Scientist: The target is the ribosomal silencing factor RsfS from Bacillota: MENLAKFVKSLDEKHAEDIVVLDMQNHSPIYDYMIITTAKNDRLAQGIIRELKDLEGTTDLTLKHIEGAHHAEWVLADFGTIVVHVFTPETRLEYNLEKLWADVPRVNIEGMLV

The starting antibody Fv is: VH: QVQLQESGPGLVKPSETLSLTCTVSGFSVSSYGLHWVRQAPGKGLEWLGVINTKGKTFYNTPFTSRLTISVDTSKNQFSLKLSSVTAADTAVYYCARQEQTYFDHWGQGTLVTVSS VL: EIVLTQSPDFQSVTPKEKVTITCRASQSIFERLHWYQQKPDQSPKLLIKHASTLESGIPSRFSGSGSGTDFTLTINSLEAEDAATYYCQQFFTTPATFGQGTKLEIK

Structure prediction before any mutation:
């Protein structure tokens, strides 16, 4: 939970939009939390990617892998127990991970943004 | 060095419980997701289930009512029990260690035959 | 459940030729597709992780590519020891699933 708040705050500070956090603990054998967010343009996506790499130095989590199909269209950053998906707006709607995981509880992140 | 080794009876009677143990070395059973995968003779690989680092289990749907995966941290082992077996459960059973979404180390496998 | 469909099911190949095996996922799994080699009476052995990353100790004649739903395993200049069955695998969603396998034999 403390690590999760650092992720959410960092993404918000880098202008990631529509941040959704899924509580995966009862639905995934791998992840505790999945973060889904939108980067509005390529410059913001590059800033978010750099910030995700820097989170390794400010949390007790290790960045295991970063993946991307078309640079900024869909980036996956895997920290073991937390995974972050950064989409462009059109790609987020196309793959619709939120619908895939519709039955997974959402975390209220408003307290992490203050 | 990382090693996994399956053990257990090679022959099980129909309607009985298949019980296998995977003994691991070079890592702690509490540090990785640990899986069972089986392969019927001449057939492909079938995922059975996993026990994660928090001791939570996730089973493939056809096995939910019959499968139990457990861990014994003091012996550095994890185990499989599959109840009410039939000839369809005849297979080579593998234990495997998870890294991210792939299986980086596998046991050698043990053949279990279900026969009268 | 994500279905992985491999092609071909079987291929008889000549040494030193290039071999291509495909795997198609029923929905996008991003780059989280992995390849295994299984020789007769042996356990599967990880070859390629995350579609294209070669596992340590695997010969460089093996390579992988693809993302989304379409993935390819390539063996450049096949060797006799590469006769085996090859499987693709995903765990993007639970349950983990494997392709049906592609058996390679030497002519």
């Amino acid at each position: 939970m403390e690590n999760l708040a650092k992720f959410v705050k960092s993404l918000d500070e880098k202008h990631a939009e529509d941040i959704v956090v899924l509580d995966m603990q009862n639905h995934s054998p791998i992840y505790d939390y999945m973060i889904i967010t939108t980067a509005k343009n390529d410059r913001l996506a590059q800033g978010i990617i750099r910030e995700l790499k820097d989170l390794e130095g400010t949390t007790d989590l290790t960045l295991k892998h970063i993946e991307g199909a078309h640079h900024a269209e869909w980036v996956l950053a895997d920290f073991g127990t937390i995974v972050v998906h950064v989409f462009t707006p059109e790609t987020r709607l196309e793959y619709n991970l939120e619908k895939l995981w519709a039955d997974v509880p959402r975390v209220n992140i408003e307290g992490m943004l203050v | 060095q990382v090693q996994l080794q399956e053990s257990g009876p090679g022959l099980v009677k129909p309607s009985e419980t298949l019980s296998l143990t995977c003994t691991v070395s070079g890592f702690s059973v509490s540090s990785y997701g640990l899986h069972w995968v089986r392969q019927a003779p001449g057939k492909g690989l079938e995922w059975l289930g996993v026990i994660n680092t928090k001791g939570k289990t996730f089973y493939n749907t056809p096995f939910t009512s019959r499968l139990t995966i457990s861990v014994d941290t003091s012996k550095n082992q994890f185990s499989l029990k599959l109840s009410s077996v039939t000839a369809a459960d005849t297979a080579v059973y593998y234990c495997a260690r998870q890294e991210q979404t792939y299986f980086d180390h596998w046991g050698q496998g043990t053949l279990v035959t279900v026969s009268s | 459940e994500i279905v992985l469909t491999q092609s071909p099911d079987f291929q008889s190949v000549t040494p030193k030729e290039k071999v291509t095996i495909t795997c198609r996922a029923s929905q996008s799994i991003f780059e989280r597709l992995h390849w295994y080699q299984q020789k007769p009476d042996q356990s599967p052995k990880l070859l390629i992780k995350h579609a294209s990353t070669l596992e340590s100790g695997i010969p460089s004649r093996f390579s992988g590519s693809g993302s989304g739903t379409d993935f390819t395993l390539t063996i450049n200049s096949l060797e006799a020891e590469d006769a085996a069955t090859y499987y693709c695998q995903q765990f993007f969603t639970t349950p983990a699933t494997f392709g049906q396998g592609t058996k390679l034999e030497i002519k």

Colleague: All structures and changes in binding described here are predictions, not measurements.

Scientist: Numbering each chain sequentially, the first trial is VL F91L in CDR-L3, where phenylalanine rests against target P29 and I30. What happens?

Colleague: It is predicted to bind better and becomes the template. Leucine keeps the I30 contact, VL T94 reaches P29, and the VL E31 backbone hydrogen-bonds to target E67. A smaller side chain may let its neighbors settle.

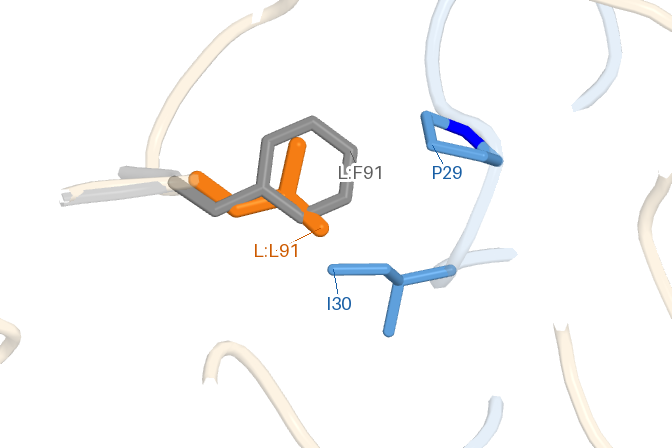
VL F91L beside target P29 and I30, with the old side chain gray, the new one orange and target residues blue. Only one of the repeated predictions is pictured each time, with dashes for its possible hydrogen bonds; some don't hold up in repeat predictions, and the text doesn't count them.

Scientist: What about VL H50M in CDR-L2? That histidine lies against target H65.

Colleague: The modelled interface deteriorates sharply. Methionine still touches H65, so the ring's shape or polarity may be what matters.

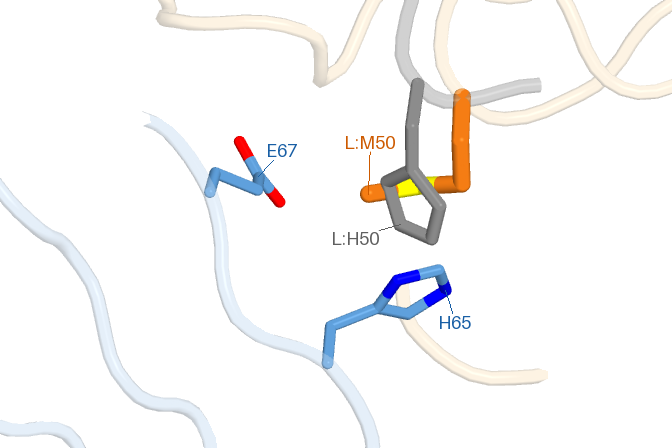
VL H50M with target H65 and E67.

Scientist: VH Q100 in CDR-H3 contacts target K64. How does Q100Y fare?

Colleague: The calculation strongly disfavors it. Tyrosine keeps that contact and hydrogen-bonds to the K64 backbone, but VL R32 loses its packing against target E67. The ring may disturb nearby residues.

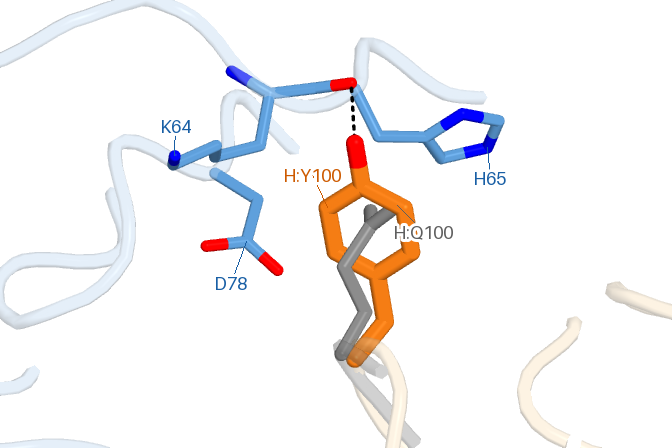
VH Q100Y with target K64, H65 and D78.

Scientist: Next come VL R32N and L91F. The CDR-L1 arginine forms salt bridges with target E67 and D78, hydrogen-bonds to Y31 and touches L76; the leucine contacts I30.

Colleague: This is expected to be a much weaker binder. Asparagine only grazes E67 and L76, while phenylalanine regains P29. VL T94 loses P29 and VH T101 loses I30. Asparagine may be too short, though undoing the first mutation probably contributes.

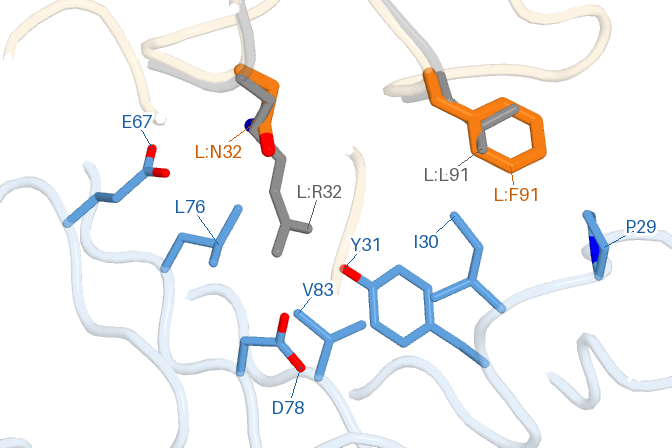
VL R32N and L91F with target P29, I30, Y31, E67, L76 and D78.

Scientist: And VH K54S with VL F92D? The lysine pairs with target D32, and the phenylalanine brushes target H85, L97, L100 and W101.

Colleague: Together they are predicted to destabilize the complex greatly, and no reliable structure emerges. Removing a salt bridge or placing a charge near hydrophobic residues could be responsible.

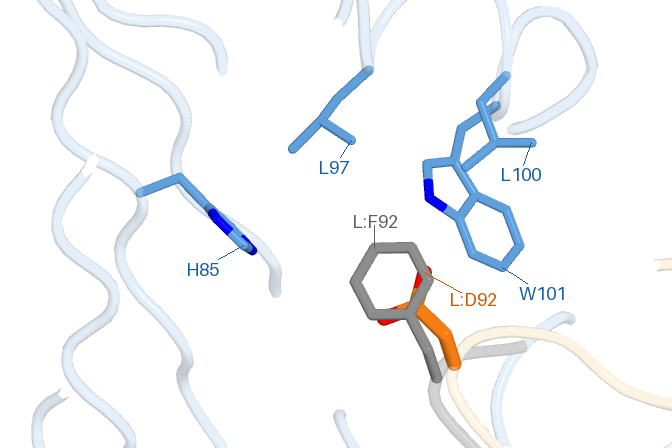
VL F92D with target H85, L97, L100 and W101.

Scientist: What does VL R32Y do alone, replacing the arginine that bridges target E67 and D78?

Colleague: It is predicted to bind far worse, with its placement uncertain. A bulky ring probably fits poorly between these acidic residues.

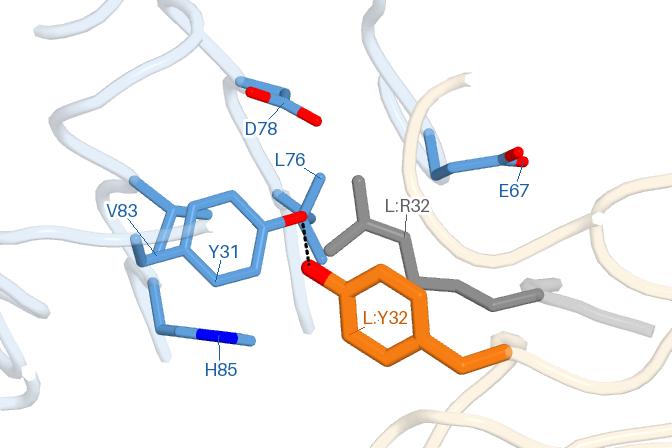
VL R32Y with target Y31, E67, L76 and D78.

Scientist: VH F58 in CDR-H2 lies along the target's N26–P29 loop, and VL L91 touches I30. What about F58M with L91Y?

Colleague: The pair is heavily disfavored by the calculation, and the new contacts are unclear. Methionine may support the loop less well, or tyrosine may crowd it.

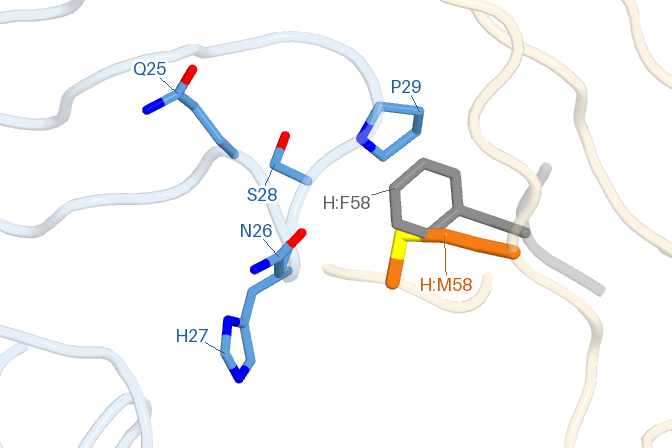
VH F58M with target Q25 through P29.

Scientist: The next trial combines VH F58R with VL F30R and T93S. F58 covers that same loop, F30 contacts target W74, L76, H85, F87, Y95 and L97, and T93 touches target W101.

Colleague: A far weaker binder is expected, with no dependable geometry. Replacing two packed rings with charged groups is a plausible cause, but the mutations cannot be separated.

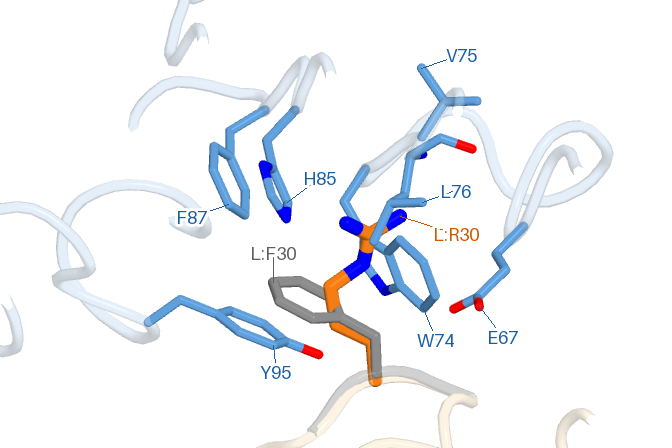
VL F30R laid onto the template's pose, with target W74, L76, H85, F87 and Y95.

Scientist: VH V50 also touches target P29. Does V50T matter?

Colleague: Predicted binding is essentially unchanged, and the template keeps valine. Threonine makes the same contact, probably because its shape is similar.

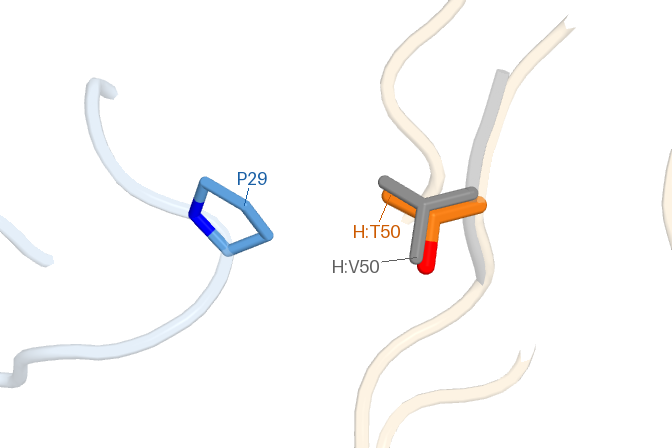
VH V50T with target P29.

Scientist: How about VL R32K with F92Y? Arginine engages target Y31, E67, L76 and D78, while phenylalanine skims H85 and its hydrophobic neighbors.

Colleague: The modelled interface improves, and both mutations enter the template. Lysine preserves arginine's contacts, while tyrosine meets target M34 and hydrogen-bonds to H85. VH N52 also bonds to the target P29 backbone, VH Q98 reaches I30, and VL Q27 reaches L100. The hydroxyl may anchor a loose ring, although its effect is not isolated.

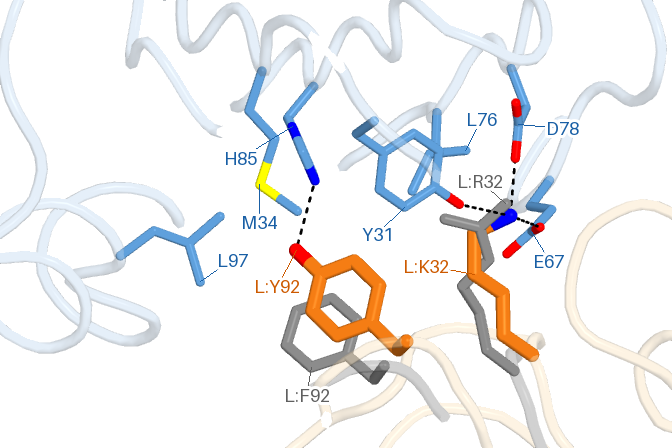
VL R32K and F92Y with target Y31, M34, E67, D78 and H85.

Scientist: Then come VH K56A, VH T101Y and VL Y92F. The lysine hydrogen-bonds to target N26, the threonine touches I30, and the tyrosine engages M34 and H85.

Colleague: That combination is predicted to bind much worse and cannot be placed reliably. It removes two hydrogen-bonding groups and adds bulk near I30, any of which might hurt.

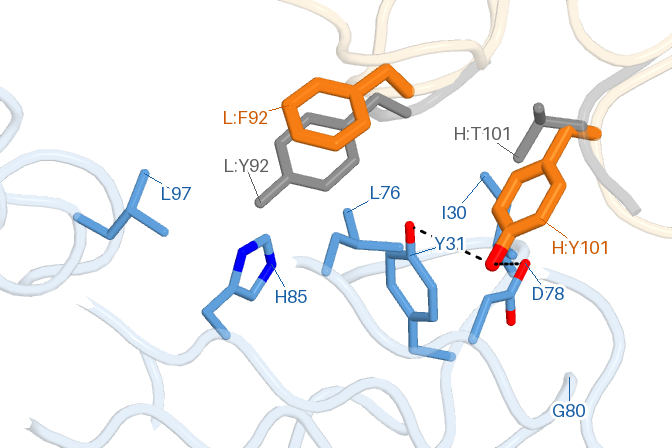
VL Y92F and VH T101Y with target I30, Y31, H85 and L97.

Scientist: What of VH Q98T with VL K32Q and T94H? The glutamine touches target I30, the lysine bridges E67 and D78, and the threonine touches P29.

Colleague: They are predicted to stabilize the complex, so all three are carried forward. VH T98 has no persistent target contact, VL Q32 hydrogen-bonds to E67, and VL H94 rests on P29. In CDR-H3, VH Q100 now bonds to D78 and VH E99 forms a salt bridge with target K64. These may offset the lost lysine contacts, but no single mutation can be credited.

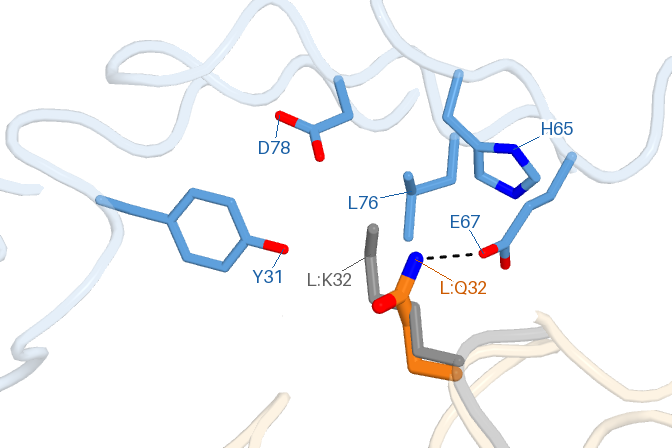
VL K32Q with target Y31, H65, E67, L76 and D78.

Scientist: And VH F58P alone, replacing the ring along target N26–P29?

Colleague: The calculation disfavors it severely and yields no trustworthy arrangement. Proline probably covers too little of the loop and may distort the antibody backbone.

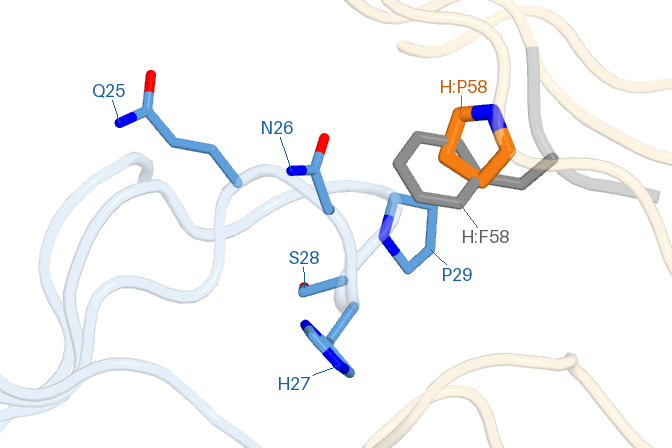
VH F58P with target Q25 through P29.

Scientist: Next are VL Q27L and E31V. The glutamine touches target L100. The glutamate contacts target W74 and E67, making a backbone hydrogen bond to E67 despite their like charges.

Colleague: The modelled interface deteriorates greatly. Leucine hardly reaches L100, and valine retains only packing against E67. VL F30 gains E67 but loses target H85, F87 and Y95, which may outweigh any relief of repulsion.

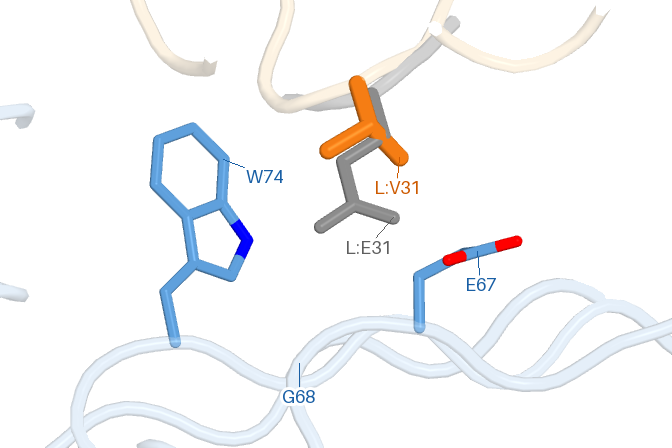
VL E31V with target E67, G68 and W74.

Scientist: VL Q32 hydrogen-bonds to target E67. What if Q32K restores the lysine?

Colleague: It is predicted to bind about equally well, so glutamine stays. Lysine recovers both salt bridges and the bond to target Y31, but VH Q100 loses its bond to D78. The two polar networks appear interchangeable.

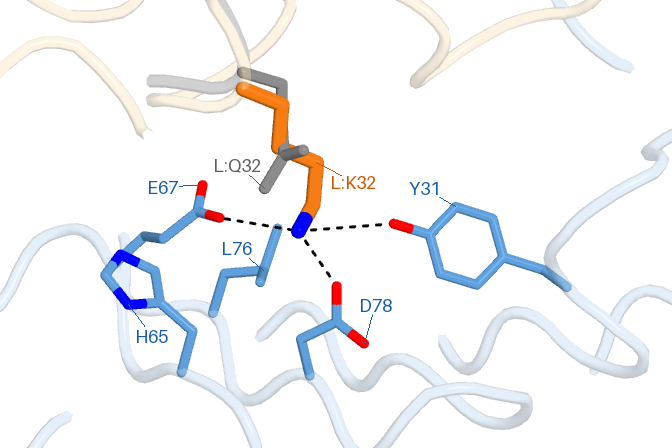
VL Q32K with target Y31, H65, E67, L76 and D78.

Scientist: What about VH N52I with VL E31Q and H94F? The asparagine bonds to the target P29 backbone, the glutamate contacts E67 and W74, and the histidine rests on P29.

Colleague: A much weaker binder is expected, with contacts too uncertain to explain why. Isoleucine's inability to make that hydrogen bond is one possibility.

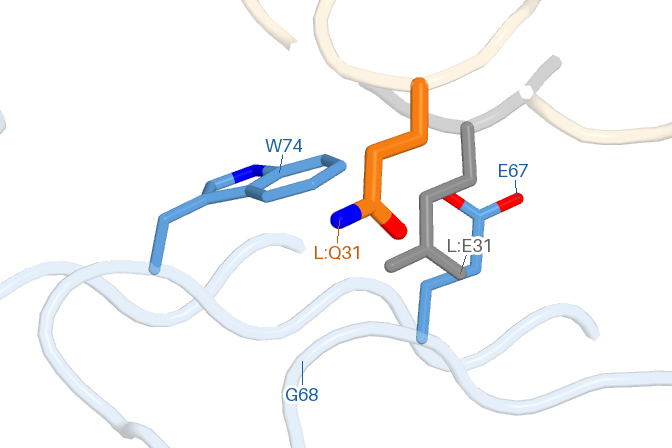
VL E31Q with target E67, G68 and W74.

Scientist: Which design is best overall?

Colleague: The template carrying VH Q98T and VL R32Q, F91L, F92Y and T94H, which is predicted to bind far better than the start, with a confidently modelled interface: VH: QVQLQESGPGLVKPSETLSLTCTVSGFSVSSYGLHWVRQAPGKGLEWLGVINTKGKTFYNTPFTSRLTISVDTSKNQFSLKLSSVTAADTAVYYCARTEQTYFDHWGQGTLVTVSS VL: EIVLTQSPDFQSVTPKEKVTITCRASQSIFEQLHWYQQKPDQSPKLLIKHASTLESGIPSRFSGSGSGTDFTLTINSLEAEDAATYYCQQLYTHPATFGQGTKLEIK

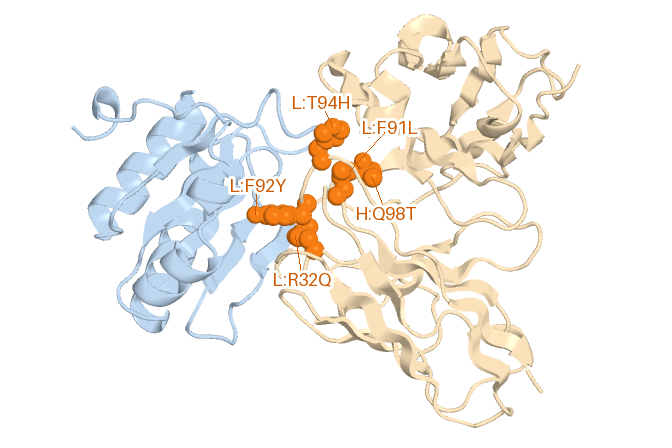
The final complex, with the target pale blue, the binder pale orange and side chains that differ from the start as orange spheres.

Scientist: So what does this target want from a binder?

Colleague: The predictions favor aromatic rings at VH 58, along the target's N26–P29 loop, and VL 30, on the hydrophobic patch around W74 and F87. They prefer leucine to phenylalanine at VL 91, against target I30, and histidine to methionine at VL 50, against H65. The best design also has VL Y92 bonding to target H85.

Near target E67 and D78, they favor a flexible hydrogen-bond donor at VL 32, either glutamine or lysine, alongside VH Q100. Polar contacts from VH N52, K54, K56 and E99 complete the interface. They disfavor tyrosine at VL 32 or VH 100 and proline at VH 58. Charged replacements for the contacting rings also look best avoided, though that evidence comes only from combined mutations.